Mutating a nanobody against a deazaflavin-dependent oxidoreductase

The surface this nanobody covers combines strands bearing glutamates and a tryptophan with a helical patch bearing another tryptophan and an arginine. It belongs to a nitroreductase family deazaflavin-dependent oxidoreductase from Intrasporangiaceae. Every structure and binding outcome here is a computational prediction rather than a measurement.

Target: MDVTDLRPTGSCELTTTGRRSGAGRRIEIWYVVVDGEVVVTGTPGRRDWLANLRADPRARLHLTGPERDVDVVATEVTDPAARRALVREIWRVQPWYSRQGHSLDSWVARAPIVTLRRAESRAA

Starting binder: EVQLVESGGGLVQPGGSLTLSCAASGFTVSSNPNAWYRQAPGKKRELVAGIFELGSPLYMDSVKGRFTISRDNAKNSVYLQMNSLRAEDTAVYYCATFLYVSDDLIDVWGQGTLVTVSS

Backbone model:
Amino acid sequence: MDVTDLRPTGSCELTTTGRRSGAGRRIEIWYVVVDGEVVVTGTPGRRDWLANLRADPRARLHLTGPERDVDVVATEVTDPAARRALVREIWRVQPWYSRQGHSLDSWVARAPIVTLRRAESRAA
Amino acid sequence: EVQLVESGGGLVQPGGSLTLSCAASGFTVSSNPNAWYRQAPGKKRELVAGIFELGSPLYMDSVKGRFTISRDNAKNSVYLQMNSLRAEDTAVYYCATFLYVSDDLIDVWGQGTLVTVSS
Repeated sequence: MDVTDLRPTGSCELTTTGRRSGAGRRIEIWYVVVDGEVVVTGTPGRRDWLANLRADPRARLHLTGPERDVDVVATEVTDPAARRALVREIWRVQPWYSRQGHSLDSWVARAPIVTLRRAESRAA
Repeated sequence: EVQLVESGGGLVQPGGSLTLSCAASGFTVSSNPNAWYRQAPGKKRELVAGIFELGSPLYMDSVKGRFTISRDNAKNSVYLQMNSLRAEDTAVYYCATFLYVSDDLIDVWGQGTLVTVSS
């Protein structure tokens, strides 16, 4: 996914497949760009969008600057060392996340952290 | 010159309702993220509800279904409708808006409004 035209962080929308309904679930979410990858996250706790992505990692990312829709595949970051490194970068890029009263250890243990990459084109 | 002013706090019985208002001046609330936080005695300030740049709401689990955040662009104001109030909702409630200025995130906070839920 070409991230050169994106701000380091911003608002976007993400459409996931509802794990119970099978219907598209479009939500507003912040993205963070770390090392050329698009990351979506949140403060420690459960998220319906993460549960949906665990059941079906295919999603659509709706961007606004410039406006475009991108089919993506989600990968959850599960390794504690990788999560810790990534949370530090997330906090540097979007300082709001570091200011919500949750420790680094709590984020490593319980924050939803997902990378989004462009889905492969199908050659028909 | 940038200011948020909360109002609408007060004393209410359990099961009651209150509407908190947050009037902004010196900037536009539309297209910015806005949030309500609360701080109960002896506890850290915590996010209660947020409204994203495009208008989507976010709620902490304990208030889902009882609280509604909204934004009125014509009045340059943000609201928190609180229904089915409980004693544990007692806190000072703060409105906040988050502005990007030259790639820096600047937090704007109100002074707070007290909500007391007591039988």

Numbering runs sequentially along each chain, not by an antibody scheme. Initially, the binder's CDR2 loop lies along target Glu28 to Trp30, Pro33 in CDR1 touches target Trp30, and CDR3 and the framework meet target Trp96. Each mutant is made from the parent, the best design so far.

Compared with the parent, the mutant carrying F98V and D107Y shows a loss of predicted affinity. Valine gives up phenylalanine's contact with target Trp96, while tyrosine trades a salt bridge to target Arg99 for a hydrogen bond to Gln94 and contact with Pro95. Binder Tyr37 also loses its hydrogen bond to target Gln100. Any of these losses could contribute.

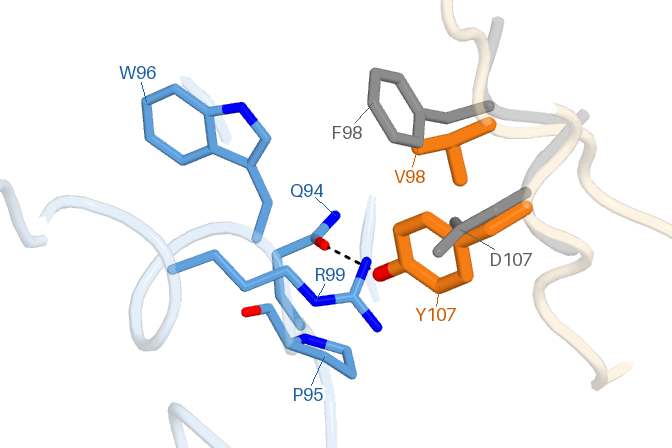
F98V and D107Y near target Gln94, Pro95, Trp96 and Arg99, with the parent laid onto the new pose, old side chains gray, new ones orange and target residues blue. Each close-up shows one of several predicted models, with close polar atoms joined by dashes; the text goes by what most predictions agree on, which may be fewer bonds.

With F52K and D107Q introduced, predicted affinity falls. In the parent, Phe52 rests against target Glu28, Ile29 and Trp30, and Asp107 pairs with target Arg99. The mutant cannot be placed reliably, so blaming the missing ring or charge is an inference.

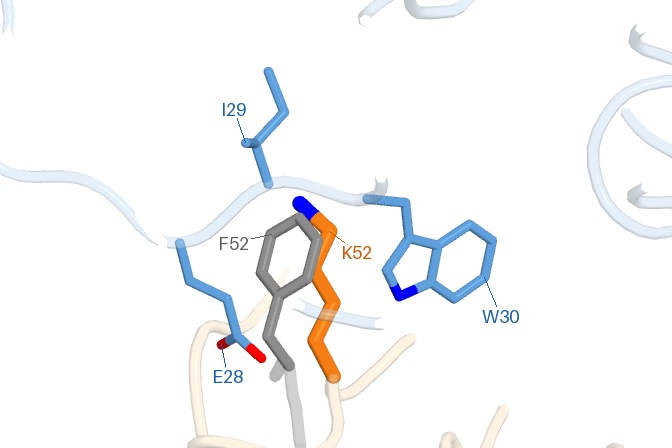
F52K beside target Glu28, Ile29 and Trp30.

If G55D and Y100F are engineered in, the target is expected to find the binder a far looser partner. The pose is uncertain, but aspartate puts negative charge where the binder's backbone bonds to target Glu28, and phenylalanine lacks the hydroxyl that probably bonds to target Gln94.

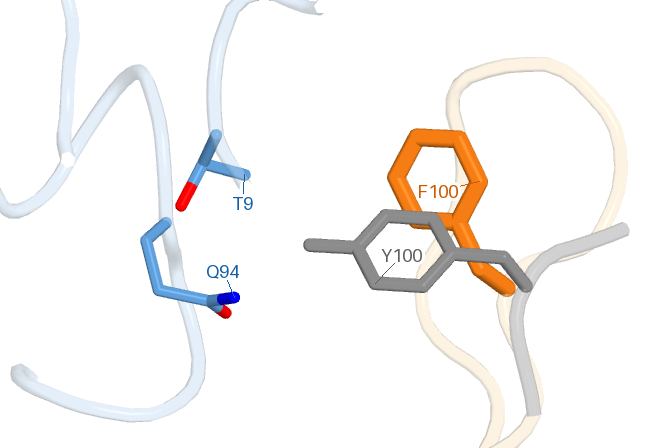
Y100F near target Thr9 and Gln94, overlaid on the parent's pose.

Relative to the parent, the L54R and S56G mutant shows a large loss of computed affinity. Binder Leu54 ordinarily touches target Glu13 and Glu28, and binder Ser56 hydrogen-bonds to Glu28. Arginine looks compatible with those acids, whereas glycine removes a hydroxyl and may loosen the loop, though no dependable pose confirms this.

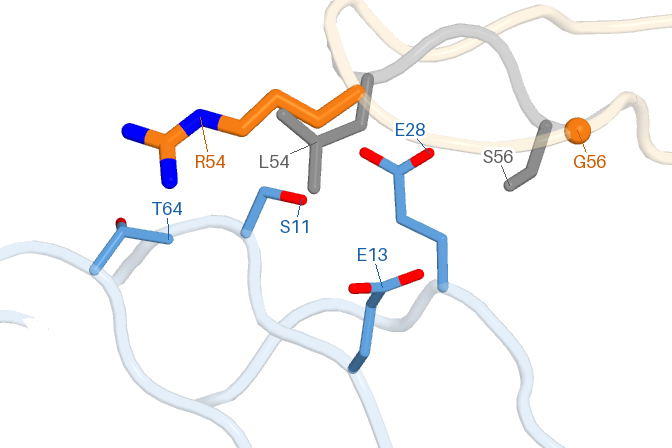
L54R and S56G near target Glu13 and Glu28, overlaid on the parent's pose.

With S56P and F98L introduced, modelled affinity drops sharply. Proline has neither the hydroxyl nor the backbone NH that serine can offer target Glu28, and leucine replaces a ring lying against target Trp96. Their effects cannot be separated here, and the binder's placement is unclear.

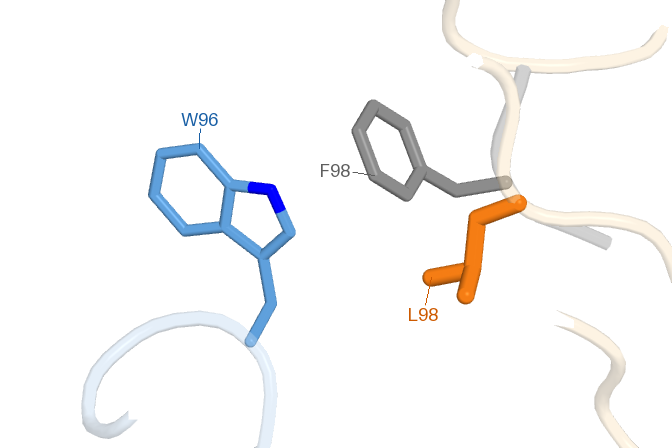
F98L beside target Trp96, overlaid on the parent's pose.

Building in F52N and G55K makes the binder a much looser predicted partner. No trustworthy pose emerges. Asparagine probably covers target Ile29 and Trp30 poorly, and lysine may strain the glycine-containing backbone that bonds to target Glu28.

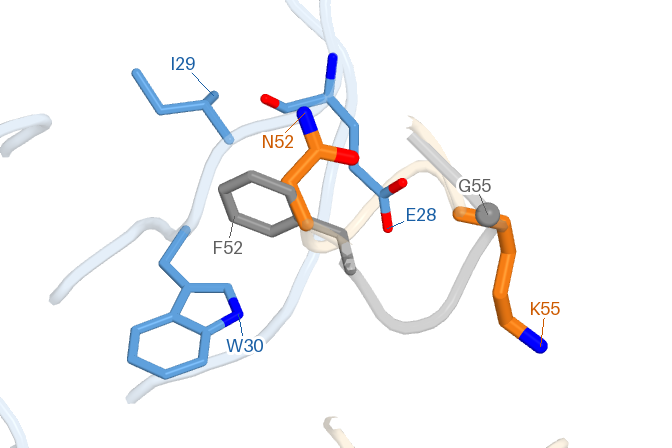
F52N and G55K near target Glu28, Ile29 and Trp30, overlaid on the parent's pose.

Against the parent, the mutant carrying S56G and L105D shows a steep loss of predicted affinity. The serine hydroxyl near target Glu28 disappears again, and a charge replaces the leucine touching target Trp96. Burying a carboxylate there could be costly, although the pose is unresolved.

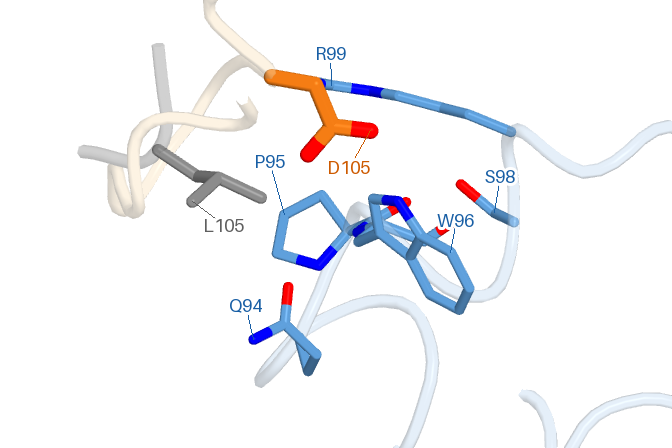
L105D near target Pro95, Trp96 and Arg99, overlaid on the parent's pose.

With E53R and F98W introduced, computed affinity falls a long way. Arginine should relieve the repulsion between binder Glu53 and target Glu28, but may forfeit a hydrogen bond to target Trp30. Tryptophan may be too bulky beside target Trp96. Without a reliable pose, these remain guesses.

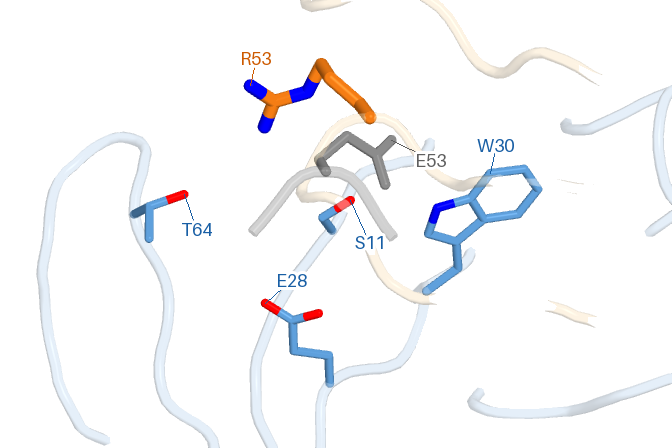
E53R near target Ser11, Glu28 and Trp30.

If L54F and F98Y are engineered in, a far looser partner is predicted. A ring replaces the leucine against target Glu13 and Glu28, and a hydroxyl joins the ring facing target Trp96. Crowding at either site is plausible, but the arrangement is uncertain.

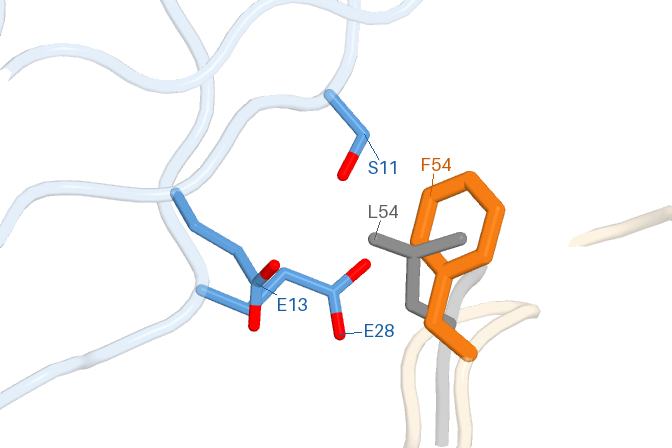
L54F near target Ser11, Glu13 and Glu28, overlaid on the parent's pose.

Compared with the parent, the L54Y and S56G mutant shows a large loss of modelled affinity. Both positions normally make backbone hydrogen bonds to target Glu28. Added bulk or flexibility may disturb them, though the mutant has no convincing pose to inspect.

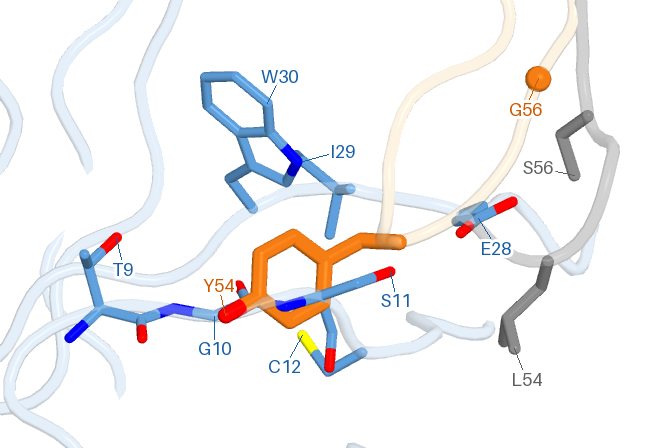
L54Y and S56G near target Ser11, Glu28 and Trp30, overlaid on the parent's pose.

With P33F and L58D introduced, predicted affinity rises greatly. Proline touches only target Trp30, whereas phenylalanine reaches both Trp30 and Trp96, linking the strand and helix patches. Binder position 58 makes no steady contact before or after. The ring is therefore the likelier explanation, but neither mutation is tested alone. This mutant becomes the parent.

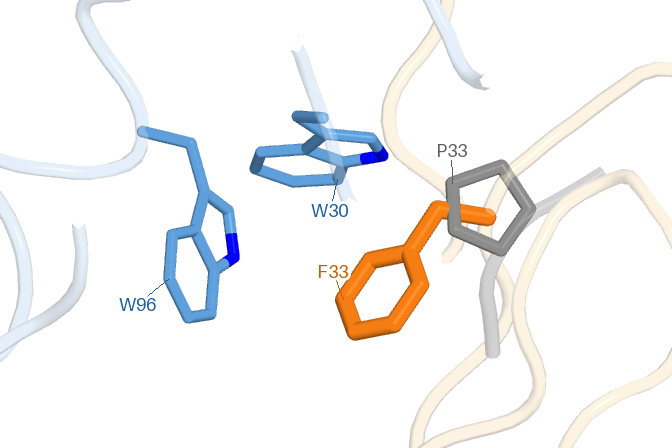
P33F beside target Trp30 and Trp96.

Adding S56M and L105I makes the binder a looser predicted partner. Methionine keeps the backbone bond to target Glu28 and reaches Ile27, but loses serine's side-chain hydrogen bond. Isoleucine retains leucine's contact with target Pro95 while losing Trp96. Either loss might outweigh the added contact.

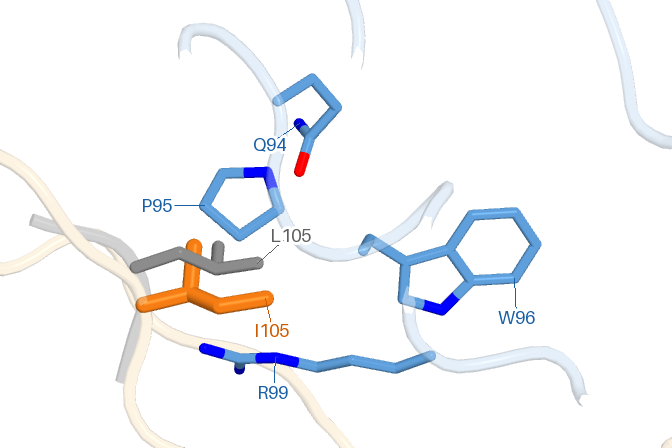
L105I near target Pro95 and Trp96.

Relative to the parent, the mutant carrying E53P and F98L shows a gain in predicted affinity. Proline only grazes target Glu28, removing a like-charge encounter at the price of a hydrogen bond to Trp30. Leucine meets both target tryptophans, where phenylalanine meets only Trp96. The pose shifts, bringing binder Asp58 against target Arg47 and letting binder Ser56 bond to the backbone of target Glu28. Either mutation may be responsible, and both pass into the new parent.

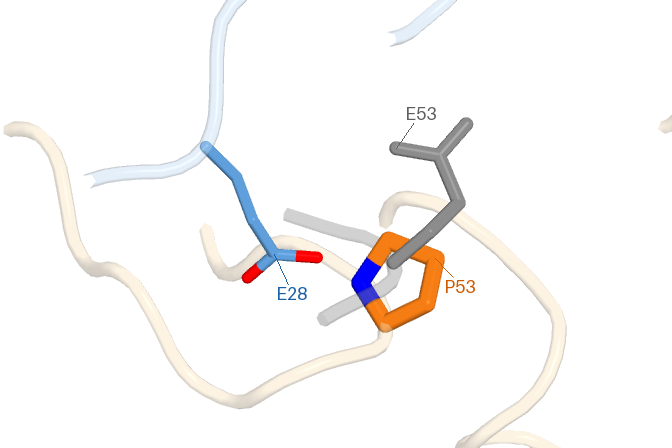
E53P beside target Glu28, with the old binder laid onto the new pose.

With D58E and D103W introduced, computed affinity falls sharply. Glutamate preserves aspartate's salt bridge to target Arg47 but not its close packing, and tryptophan exchanges a salt bridge to target Arg7 for contact with Pro8. Hydrogen bonds from binder Gly55 to target Glu28 and binder Asp61 to target Arg46 also vanish, suggesting a wider disturbance.

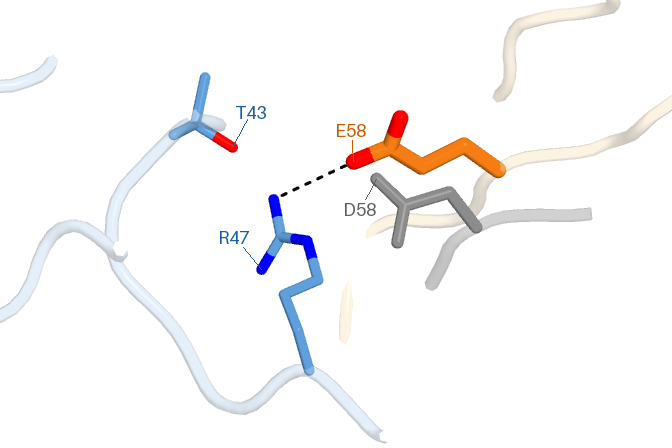
D58E near target Thr43 and Arg47.

If L54R and D103L are engineered in, the target is expected to find the binder an essentially unchanged partner. Arginine keeps the contacts with target Glu28 and forms a salt bridge to Glu13. Leucine loses the bridge to target Arg7, but touches Pro8 and makes a backbone bond to Gln94. Gains and losses may cancel, and the parent stays.

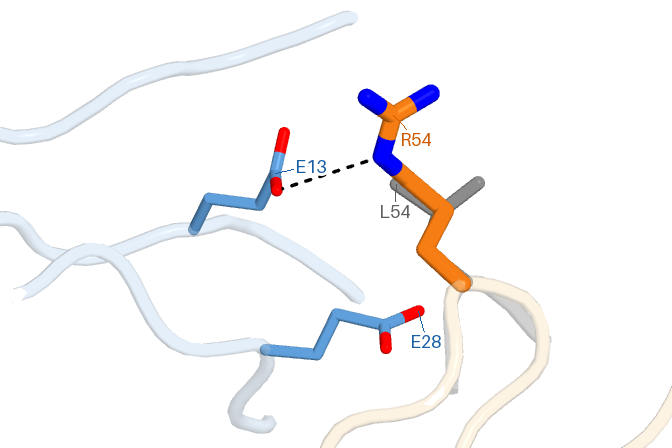
L54R beside target Glu13 and Glu28.

Against the parent, the F52N and L54R mutant shows a large loss of predicted affinity. Its pose is unreliable. Since L54R is tolerated alongside D103L, suspicion falls on removing the ring that covers target Glu28, Ile29 and Trp30.

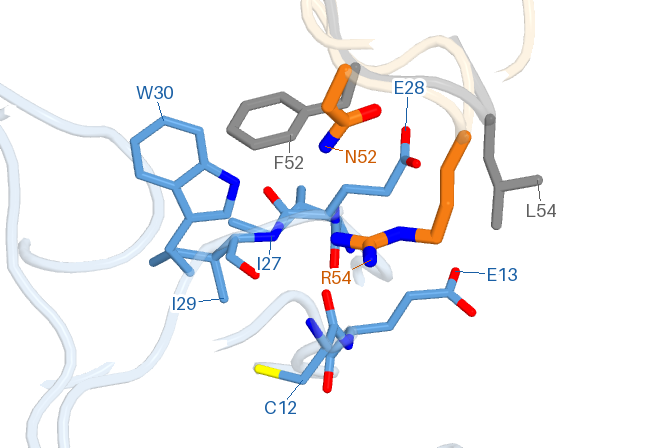
F52N and L54R near target Glu13, Glu28, Ile29 and Trp30, overlaid on the parent's pose.

With L54E and S56K introduced, modelled affinity plunges. Glutamate would sit beside two target acids, Glu13 and Glu28, and lysine is probably too long to reproduce serine's hydrogen bonds. Both readings rely on the parent, since the mutant cannot be placed with confidence.

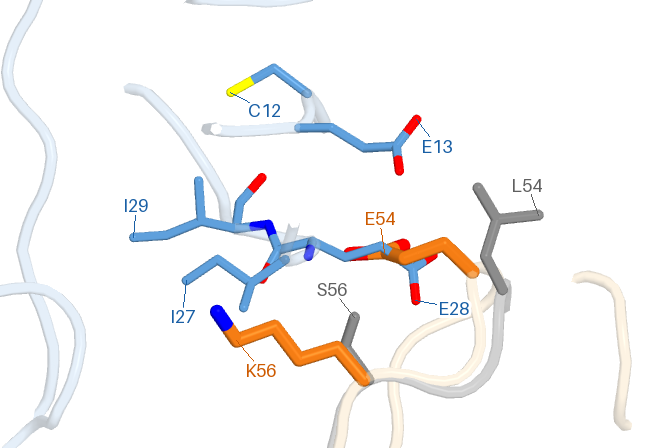
L54E and S56K near target Glu13 and Glu28, overlaid on the parent's pose.

Building in F33W and D107G makes the binder a far looser predicted partner. Binder Trp33 still touches both target tryptophans, and the replaced aspartate only brushes target Trp96 and Arg99, so local contacts explain little. The cost may come from a shifted pose, which separates binder Asp58 from target Arg47 and breaks the bond from binder Ser56 to the target Glu28 backbone.

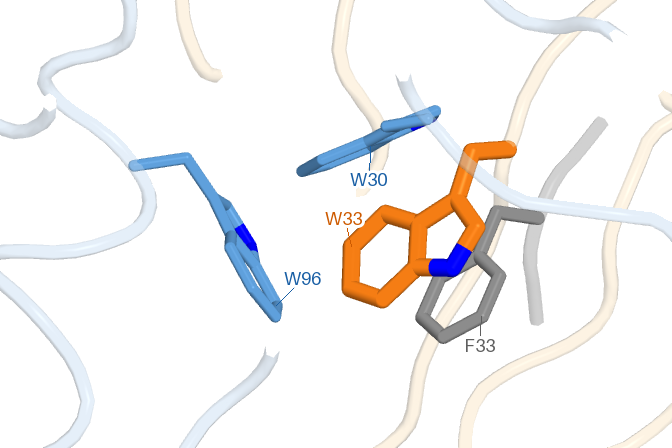
F33W beside target Trp30 and Trp96.

The best design carries P33F, E53P, L58D and F98L. Its interface is modelled with confidence, and it is predicted to bind far better than the starting binder.

Final binder: EVQLVESGGGLVQPGGSLTLSCAASGFTVSSNFNAWYRQAPGKKRELVAGIFPLGSPDYMDSVKGRFTISRDNAKNSVYLQMNSLRAEDTAVYYCATLLYVSDDLIDVWGQGTLVTVSS

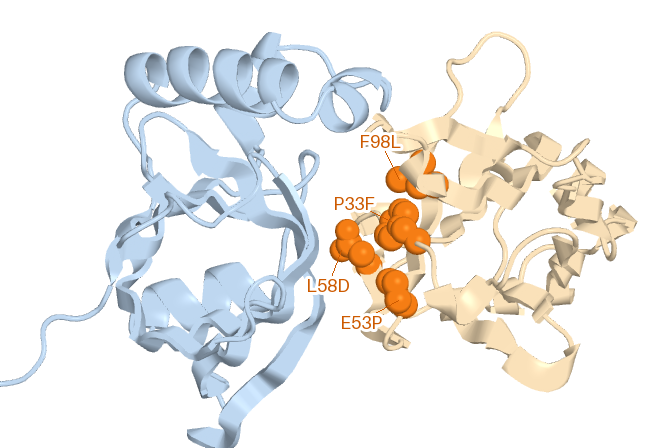
The final complex, with the target pale blue, the binder pale orange and side chains that differ from the start as orange spheres.

The predictions favor well-fitted hydrophobic cover for target Trp30 and Trp96. Binder Phe33 and Leu98 each reach both, supported by Leu47, Phe52 and Leu105. Mutants with a polar residue at 52, tryptophan at 33, or valine, tyrosine or tryptophan at 98 all fare worse, though every mutation comes paired with another, so individual preferences remain inferences.

Around target Glu28, the predictions favor a CDR2 that keeps its backbone hydrogen bonds, with proline rather than glutamate at 53, leucine or perhaps arginine at 54, glycine at 55 and serine at 56. Aromatic or acidic residues at 54 and replacements for Ser56 look best avoided. Elsewhere, they favor keeping binder Tyr37 against target Gln100, and short acidic side chains at binder positions 58, 61 and 103 to pair with target Arg47, Arg46 and Arg7, respectively.